# Refining a helical minibinder against VraR

An arginine stands at one end of a largely nonpolar helix in VraR, a response regulator from Microbacterium and the target of this 63-residue minibinder. Every structure and binding effect here comes from computational prediction, not experiment.

Target: MVVRVGVIDDHRAMLVGVTAIIQSHPGFQVVAAGRSVAELLAAKVRTDVILLDLTLSDGSTPARNVAALVGAGARVLVHASLEPLAVIRAAARAGAVGMVDKADEVPRLMVALRAAVRGELPRGDWTASIARVPSTPARIALSARESEVFSRYAAGATADNVAQALFITRETVLDHVRRVRSKYAAAGRPAVTKVDLYRRAVEDGYIQPHP

Starting binder: SSDEAILRAFARIASSLDKGQLRRMLEALRPIKNGRVVEILRNIVDKDELDEFIKILEEFIER

Backbone model:
């Protein structure tokens, strides 16, 4: 039995990459791809599961997108990065059957797709398991300057390059980084290394992961 | 340019895959073996962009 997959993502590189990955696995077939729900539904093909990018740039809302796809008879698996938990929960209330993190490895994506079709995903409120991993570090309150320093430094810029870009001293950059680390540690989410800072910045929406 | 950014993003995806995965992706994108998928993607990316993505996959396989 071949699983018929639809893919929705407004980033073309992601559409191509995910489509090729899914199609490369036996037992799966991508039958539709689009940058919006409307584009995918215009293909008028039956799907067993739709992998839906949770945030699209077309003015749509995640909950409306999920509801439209569910109303069209599709099972919806959300494909998310670090959206706030409230957004993920709204998608679940609209009928999404589960979630795959865009940072997850390929095997996890394939397992989730198969489980969604077979009804092997947890019944009930599947968002409960993600509630123990705070997506609400939105309670980490960074000043405007801290945010500017953090986003650049965590993305890989050196302290000197950040200092140059923001017209401040290297020592001031490192002071801001220290304050950011202290705020994360106080929230139970320590960021000891620069790699840790990258992960936190992606998790909290300060930078986009490099696809 | 935006075209370079898209190609760079695809290269990052390819760099995270092993050669077996890369070969399977390449087979999925080639018209002869997966015309249906190629047709779906042509509505999203043009032929030149698809050729560039294929070239990126081939380069990572040869590394």
């Amino acid at each position: 039995m071949v699983v018929r997959v639809g893919v929705i993502d407004d980033h073309r590189a992601m559409l191509v990459g995910v489509t090729a990955i899914i199609q490369s696995h036996p037992g799966f077939q991508v039958v539709a791809a689009g940058r919006s729900v409307a584009e995918l539904l215009a293909a008028k093909v039956r799907t067993d599961v739709i992998l839906l990018d949770l945030t699209l740039s077309d003015g749509s809302t995640p909950a409306r997108n999920v509801a439209a796809l569910v109303g069209a008879g599709a099972r919806v698996l959300v494909h998310a990065s670090l959206e706030p938990l409230a957004v993920i929960r709204a998608a679940a209330r609209a009928g999404a059957v589960g979630m795959v993190d865009k940072a997850d490895e390929v095997p996890r994506l394939m397992v989730a797709l198969r489980a969604a079709v077979r009804g092997e995903l947890p019944r009930g409120d599947w968002t409960a398991s993600i509630a123990r991993v705070p997506s609400t570090p939105a309670r980490i309150a960074l000043s405007a300057r801290e945010s500017e320093v953090f986003s650049r430094y965590a993305a890989g810029a050196t302290a000197d390059n950040v200092a140059q870009a923001l017209f401040i001293t290297r020592e001031t950059v490192l002071d801001h980084v220290r304050r950011v680390r202290s705020k994360y540690a106080a929230a139970g989410r320590p960021a000891v290394t620069k790699v840790d800072l990258y992960r936190r910045a992606v998790e909290d929406g300060y930078i986009q992961p490099h696809p | 340019s935006s075209d370079e950014a898209i190609l760079r993003a695809f290269a990052r995806i390819a760099s995270s895959l092993d050669k077996g995965q890369l070969r399977r992706m390449l087979e999925a994108l080639r018209p002869i073996k997966n015309g249906r998928v190629v047709e779906i993607l042509r509505n999203i990316v043009d032929k030149d962009e698809l050729d560039e993505f294929i070239k990126i996959l081939e380069e990572f396989i040869e590394r």

The binder's four helices gather around the target helix running from Arg12 to Ser24 and reach the neighbouring Val31 to Ala33. Each mutant is built on, and compared with, the incumbent, the best design so far.

## 1. E39R and F53L

The predicted grip of the E39R/F53L mutant on the target tightens. Binder position 39, in helix 3, makes no steady contact before or after. In helix 4, Leu53 rests against target Val16 as phenylalanine did. A smaller side chain may fit better there, but neither mutation can be credited separately. This mutant becomes the incumbent.

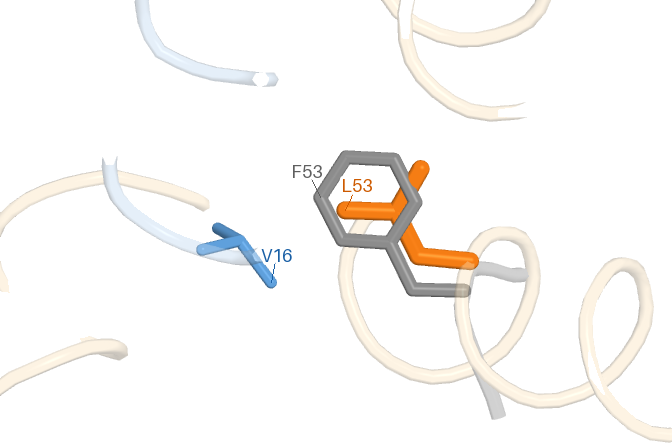
F53L beside target Val16, with the old side chain gray, the new one orange and target residues blue. These views use one predicted model apiece and draw its polar contacts as dashes; only those that persist from model to model count as bonds in the text.

## 2. L53I

Following L53I, the modelled complex is less stable. Isoleucine still meets target Val16, but binder Phe10 loses target Ala13. Branching closer to the backbone may disturb the surrounding packing, and Leu53 stays.

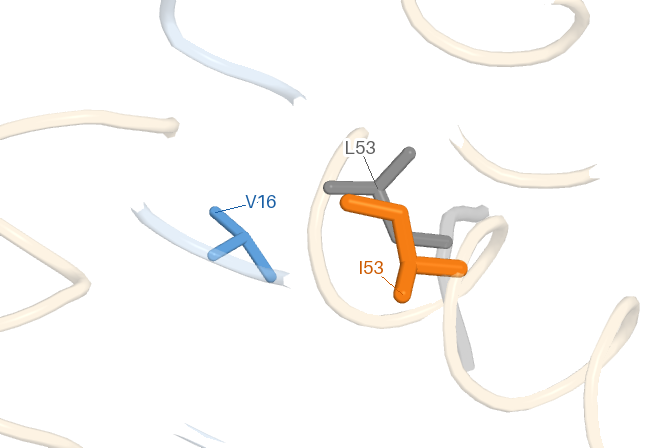
L53I beside target Val16.

## 3. R24Q and A28D

The R24Q/A28D mutant shows far poorer predicted binding, with no reliable pose. In the incumbent's helix 2, Arg24 only grazes target Ser24, while Ala28 sits against target Gln23 and Ser24. Burying a charge in alanine's place is the likelier problem, though neither mutation is tested alone.

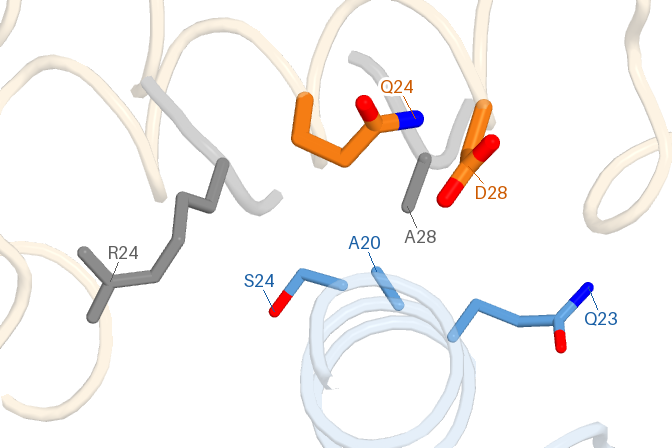
A28D and R24Q with target Ala20, Gln23 and Ser24.

## 4. A28V and I40V

The model says A28V with I40V leaves the interface about as strong. Binder Val28 adds target Ala20 to its contacts, and Val40, in helix 3, keeps target Val31 to Ala33. Elsewhere, gains and losses may offset each other. The incumbent stands.

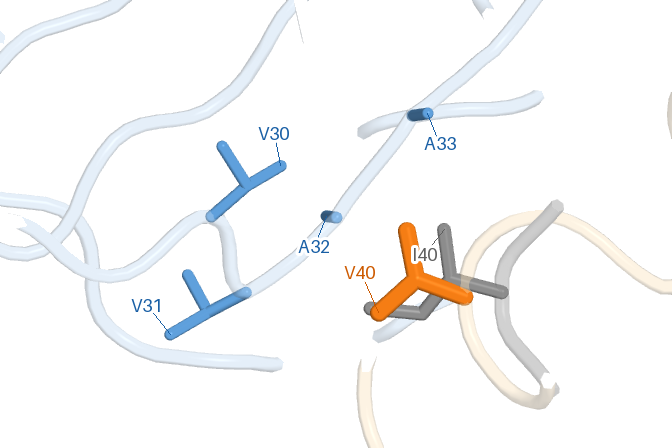
I40V against target Val30 to Ala33.

## 5. I13F

The binder with I13F is a stronger predicted hit than the incumbent. In helix 1, isoleucine touched target Ala13 and Met14, whereas phenylalanine spans target Met14, Gly17, Val18 and Ile21. Glycine has no side chain, so it probably leaves a hollow that the ring can fill. Binder Leu17 also gains target Ile21, and I13F is carried forward.

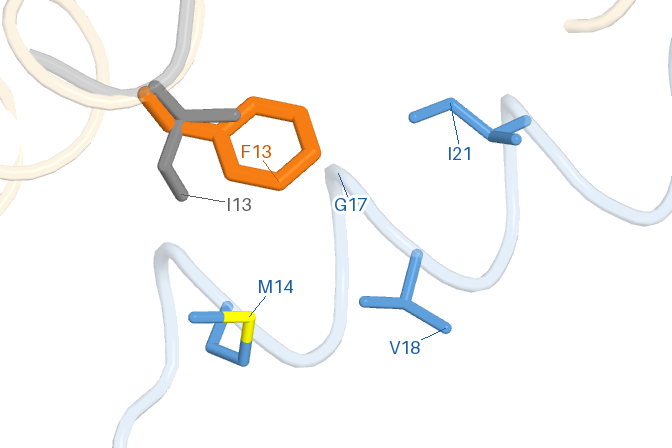
I13F with target Met14, Gly17, Val18 and Ile21, the old binder overlaid on the new pose.

## 6. A9V

The modelled grip of the A9V mutant loosens. In helix 1, valine turns a glancing contact with target Ala13 into real packing, so the contacts do not explain the loss. Valine's weaker preference for helices might, and Ala9 remains.

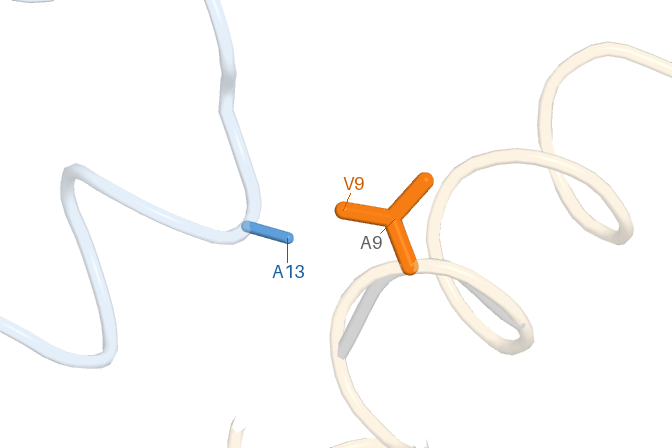
A9V near target Ala13, the old binder overlaid on the new pose.

## 7. F10Y and M25I

Following F10Y and M25I, the complex is predicted to be far less stable, and no dependable pose emerges. The incumbent's Phe10 covers target Ala13 and Val16, and its Met25 lies across target Gly17, Ala20 and Ile21. A buried hydroxyl, or a branched chain replacing a flexible one, could be responsible.

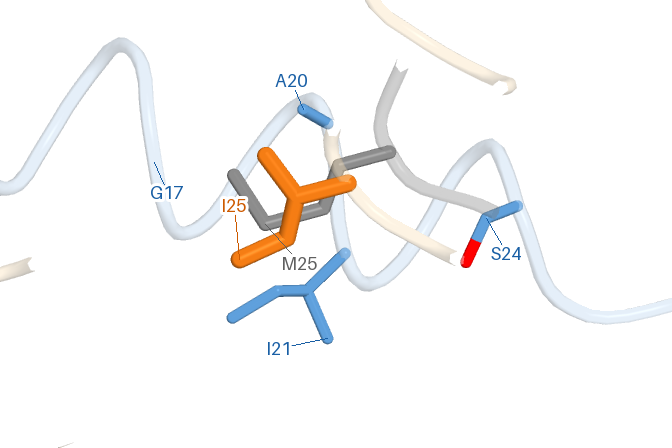
M25I with target Gly17, Ala20, Ile21 and Ser24.

## 8. L29I and R36K

The L29I/R36K mutant shows far poorer computed binding and cannot be placed with confidence. In the incumbent, Leu29 of helix 2 leans on target Ala20, and Arg36 of helix 3 brushes target Gln29 to Val31. Both mutations preserve chemical class, so shape may matter at either position.

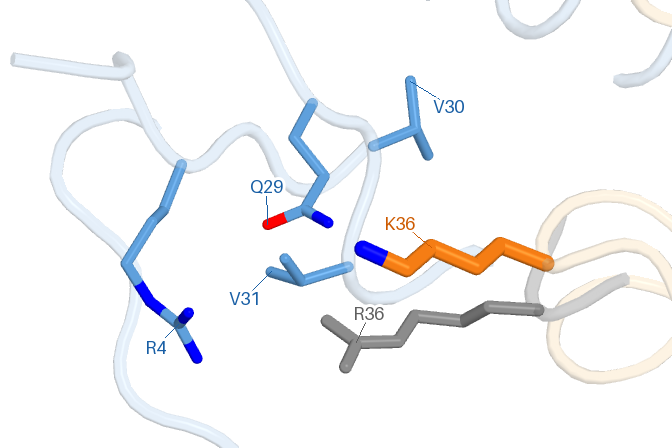
R36K near target Gln29, Val30 and Val31, the mutant overlaid on the earlier pose.

## 9. F10T and L17M

The model says F10T with L17M greatly weakens the interface. Binder Thr10 loses target Val16 and scarcely reaches target Ala13, while Met17, in the loop after helix 1, lets go of target Ile21. The pose shifts, and binder Phe13 leaves target Gly17 and Ile21. Lost nonpolar coverage is a plausible cause.

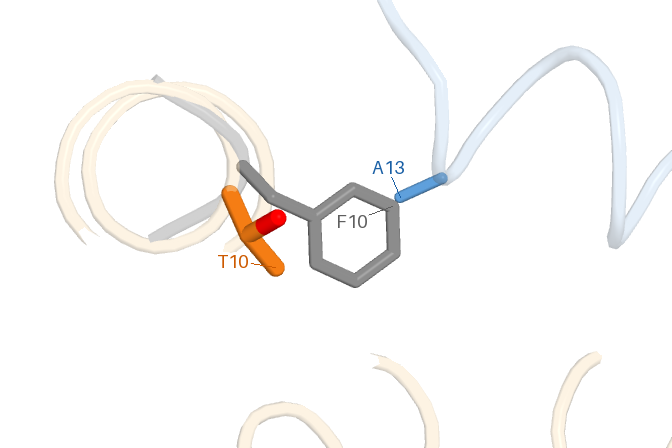
F10T near target Ala13, the old binder overlaid on the new pose.

## 10. S2D and Q21W

The binder with S2D and Q21W is a weaker predicted hit than the incumbent. Near the N-terminus, Asp2 only skims target Arg12, as serine did. In helix 2, Trp21 keeps target Val106 and adds target Ile21 and Pro107. The contacts leave the decline unexplained.

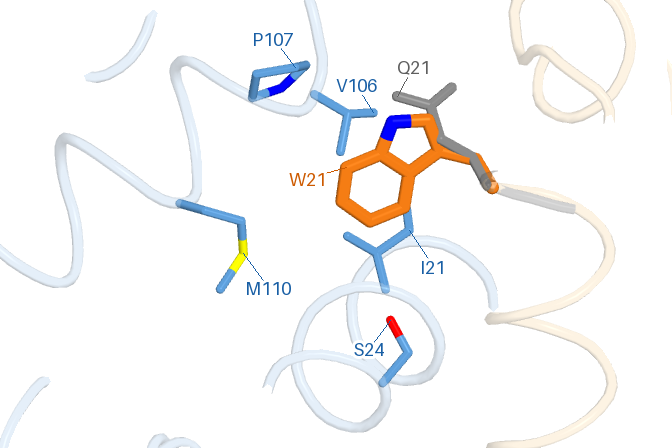
Q21W with target Ile21, Ser24, Val106, Pro107 and Met110.

## 11. L41I

The predicted grip of the L41I mutant neither tightens nor loosens appreciably. In helix 3, isoleucine meets target Val16 and Thr19 just as leucine does, suggesting room for either aliphatic shape. The incumbent keeps Leu41.

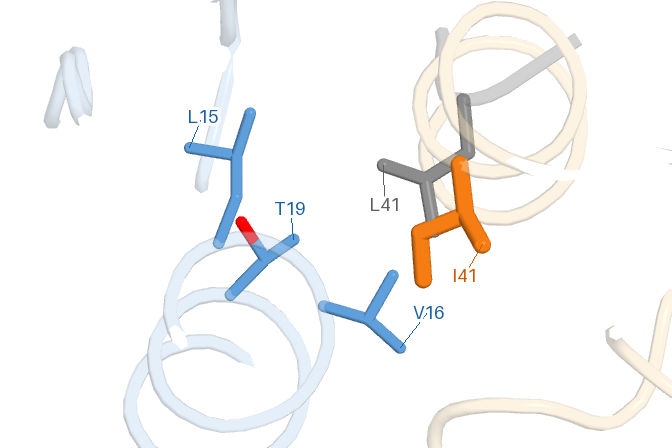
L41I with target Leu15, Val16 and Thr19.

## 12. L41W and E49D

Following L41W and E49D, the modelled complex is much less stable and has no trustworthy pose. Tryptophan may be too bulky for the space against target Val16 and Thr19. Aspartate also shortens binder Glu49 of helix 4, which forms a salt bridge with target Arg12 in the incumbent.

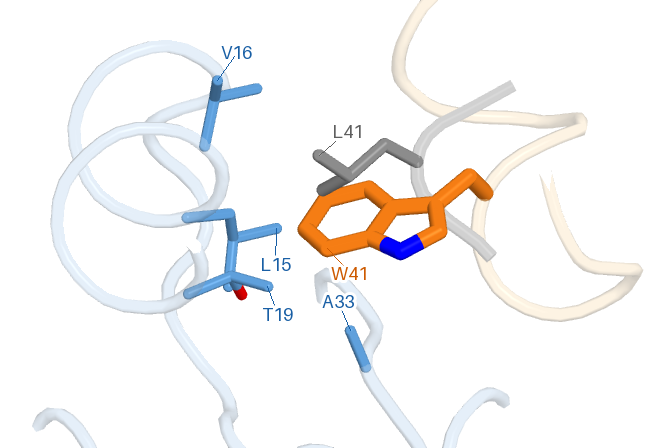
L41W with target Leu15, Val16, Thr19 and Ala33.

## 13. M25L and R36A

The M25L/R36A mutant shows much poorer predicted binding. Binder Leu25 keeps target Ala20 and Ile21 but misses Gly17, which methionine's longer chain reaches. Binder Ala36 gives up arginine's light touch on target Gln29 to Val31. Either loss could contribute.

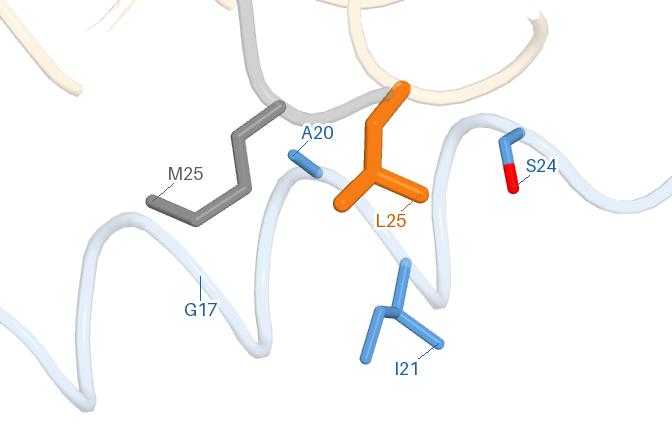
M25L with target Gly17, Ala20, Ile21 and Ser24.

## 14. I40V

The model says I40V alone weakens the interface. Valine retains target Val31 to Ala33 and adds Val30, but binder Asn34 loses its hydrogen bond to target Gln23, and binder Val45 leaves target Arg12. The shorter side chain may let helix 3 settle differently. Mutant 4 tolerated this mutation, but alongside A28V and before I13F. Ile40 stays.

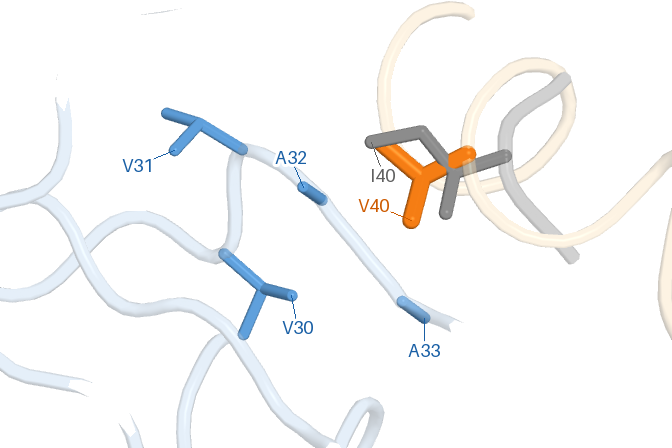
I40V against target Val30 to Ala33.

## 15. L41H

The binder with L41H is a far weaker predicted hit, without a convincing pose. A polar ring probably suits the surface at target Val16 and Thr19 poorly. Together with the isoleucine and tryptophan mutants, this points to a need for a medium aliphatic side chain.

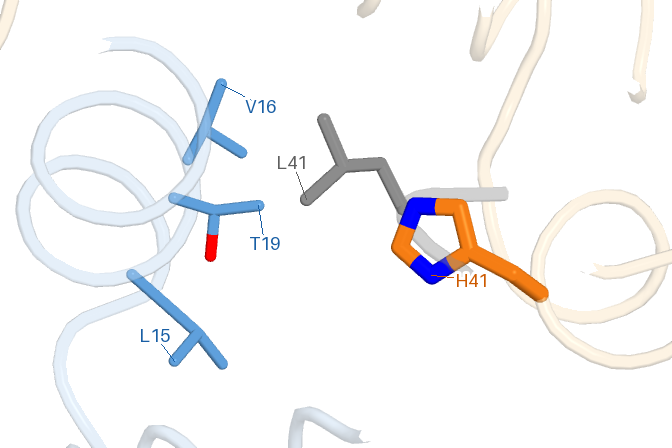
L41H with target Leu15, Val16 and Thr19, the mutant overlaid on the earlier pose.

## 16. I32W and E49D

The computed grip of the I32W/E49D mutant tightens. Binder loop position 32 has no steady target contact before or after, and Asp49 drops the salt bridge to target Arg12. Binder Asp3 takes over that bridge, while binder Gln21 gains a hydrogen bond to target Ser24. The benefit appears indirect and cannot be assigned to either mutation, though it makes L41W the likelier culprit in mutant 12. Both mutations join the incumbent.

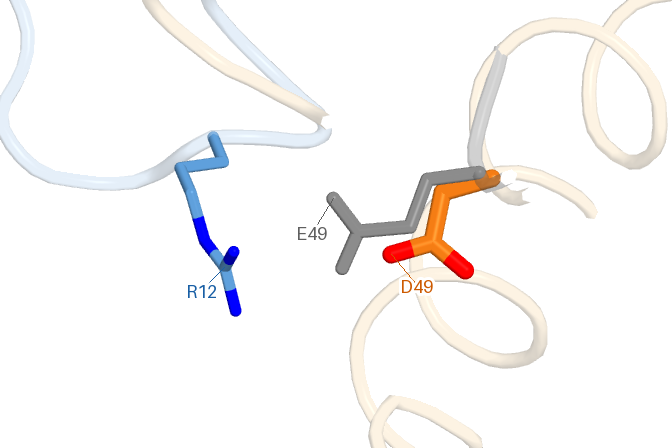
E49D near target Arg12.

## 17. I44V

Following I44V, the predicted complex is far less stable. In helix 3, isoleucine lay against target Arg12 and Leu15, whereas valine touches target Leu15, Ala33 and Glu39. The salt bridge passes from binder Asp3 to Asp49, binder Ile6 loses target Arg12, and binder Phe10 loses target Val16. One methyl group seems to help hold this whole arrangement, and Ile44 is retained.

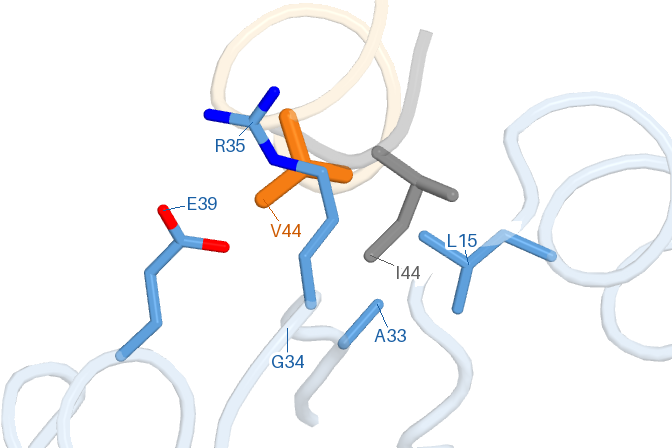
I44V with target Leu15, Ala33 and Glu39, the old binder overlaid on the new pose.

## 18. F10L and A28G

The F10L/A28G mutant shows far poorer modelled binding and finds no credible pose. Leucine offers less surface to target Ala13 and Val16. Glycine removes the methyl facing target Gln23 and Ser24 and may loosen helix 2. Their effects cannot be separated, and the incumbent stands.

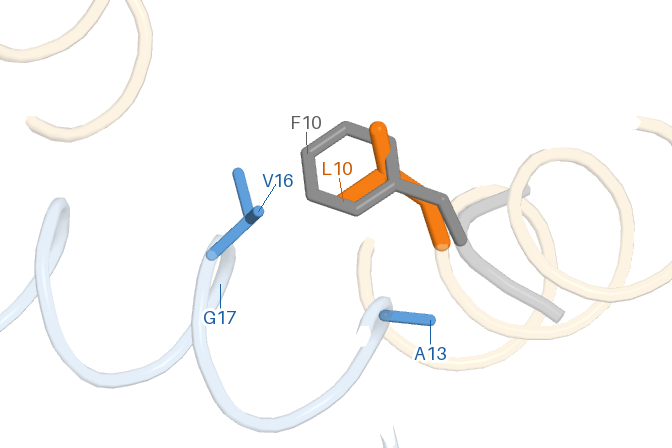
F10L with target Ala13, Val16 and Gly17, the mutant overlaid on the earlier pose.

## What this target wants

The best design is mutant 16, carrying I13F, I32W, E39R, E49D and F53L. Its interface is modelled with confidence, and it is predicted to bind far better than the starting binder.

Final binder: SSDEAILRAFARFASSLDKGQLRRMLEALRPWKNGRVVRILRNIVDKDDLDELIKILEEFIER

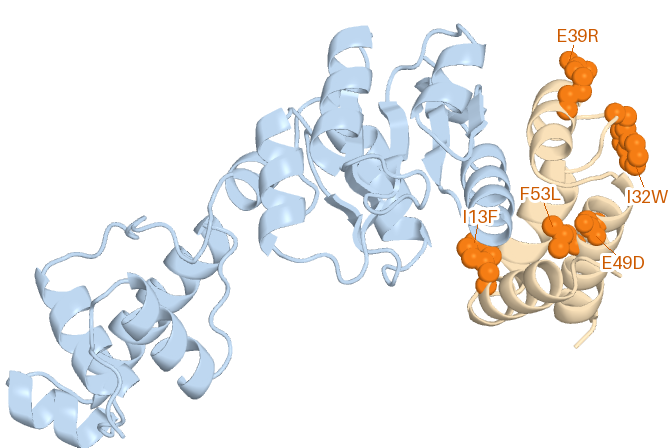
The final complex, with the target pale blue, the binder pale orange and the changed side chains as orange spheres.

The predictions favor close nonpolar packing along the target helix. Binder position 13 prefers phenylalanine over target Gly17, position 41 leucine or isoleucine against target Val16, and position 53 leucine rather than isoleucine. Binder Ile40 and Ile44 are best left at full length. Binder Phe10, Met25 and Leu29 also look worth keeping, although they are only ever mutated alongside another position. Binder position 28 appears to suit a small nonpolar side chain.

Around this core, the favored design offers an acidic partner to target Arg12 and hydrogen bonds from binder Asn34 and Gln21 to target Gln23 and Ser24. The predictions discourage polar or oversized side chains at binder position 41, trimming core residues, and adding bulk merely to gain contacts.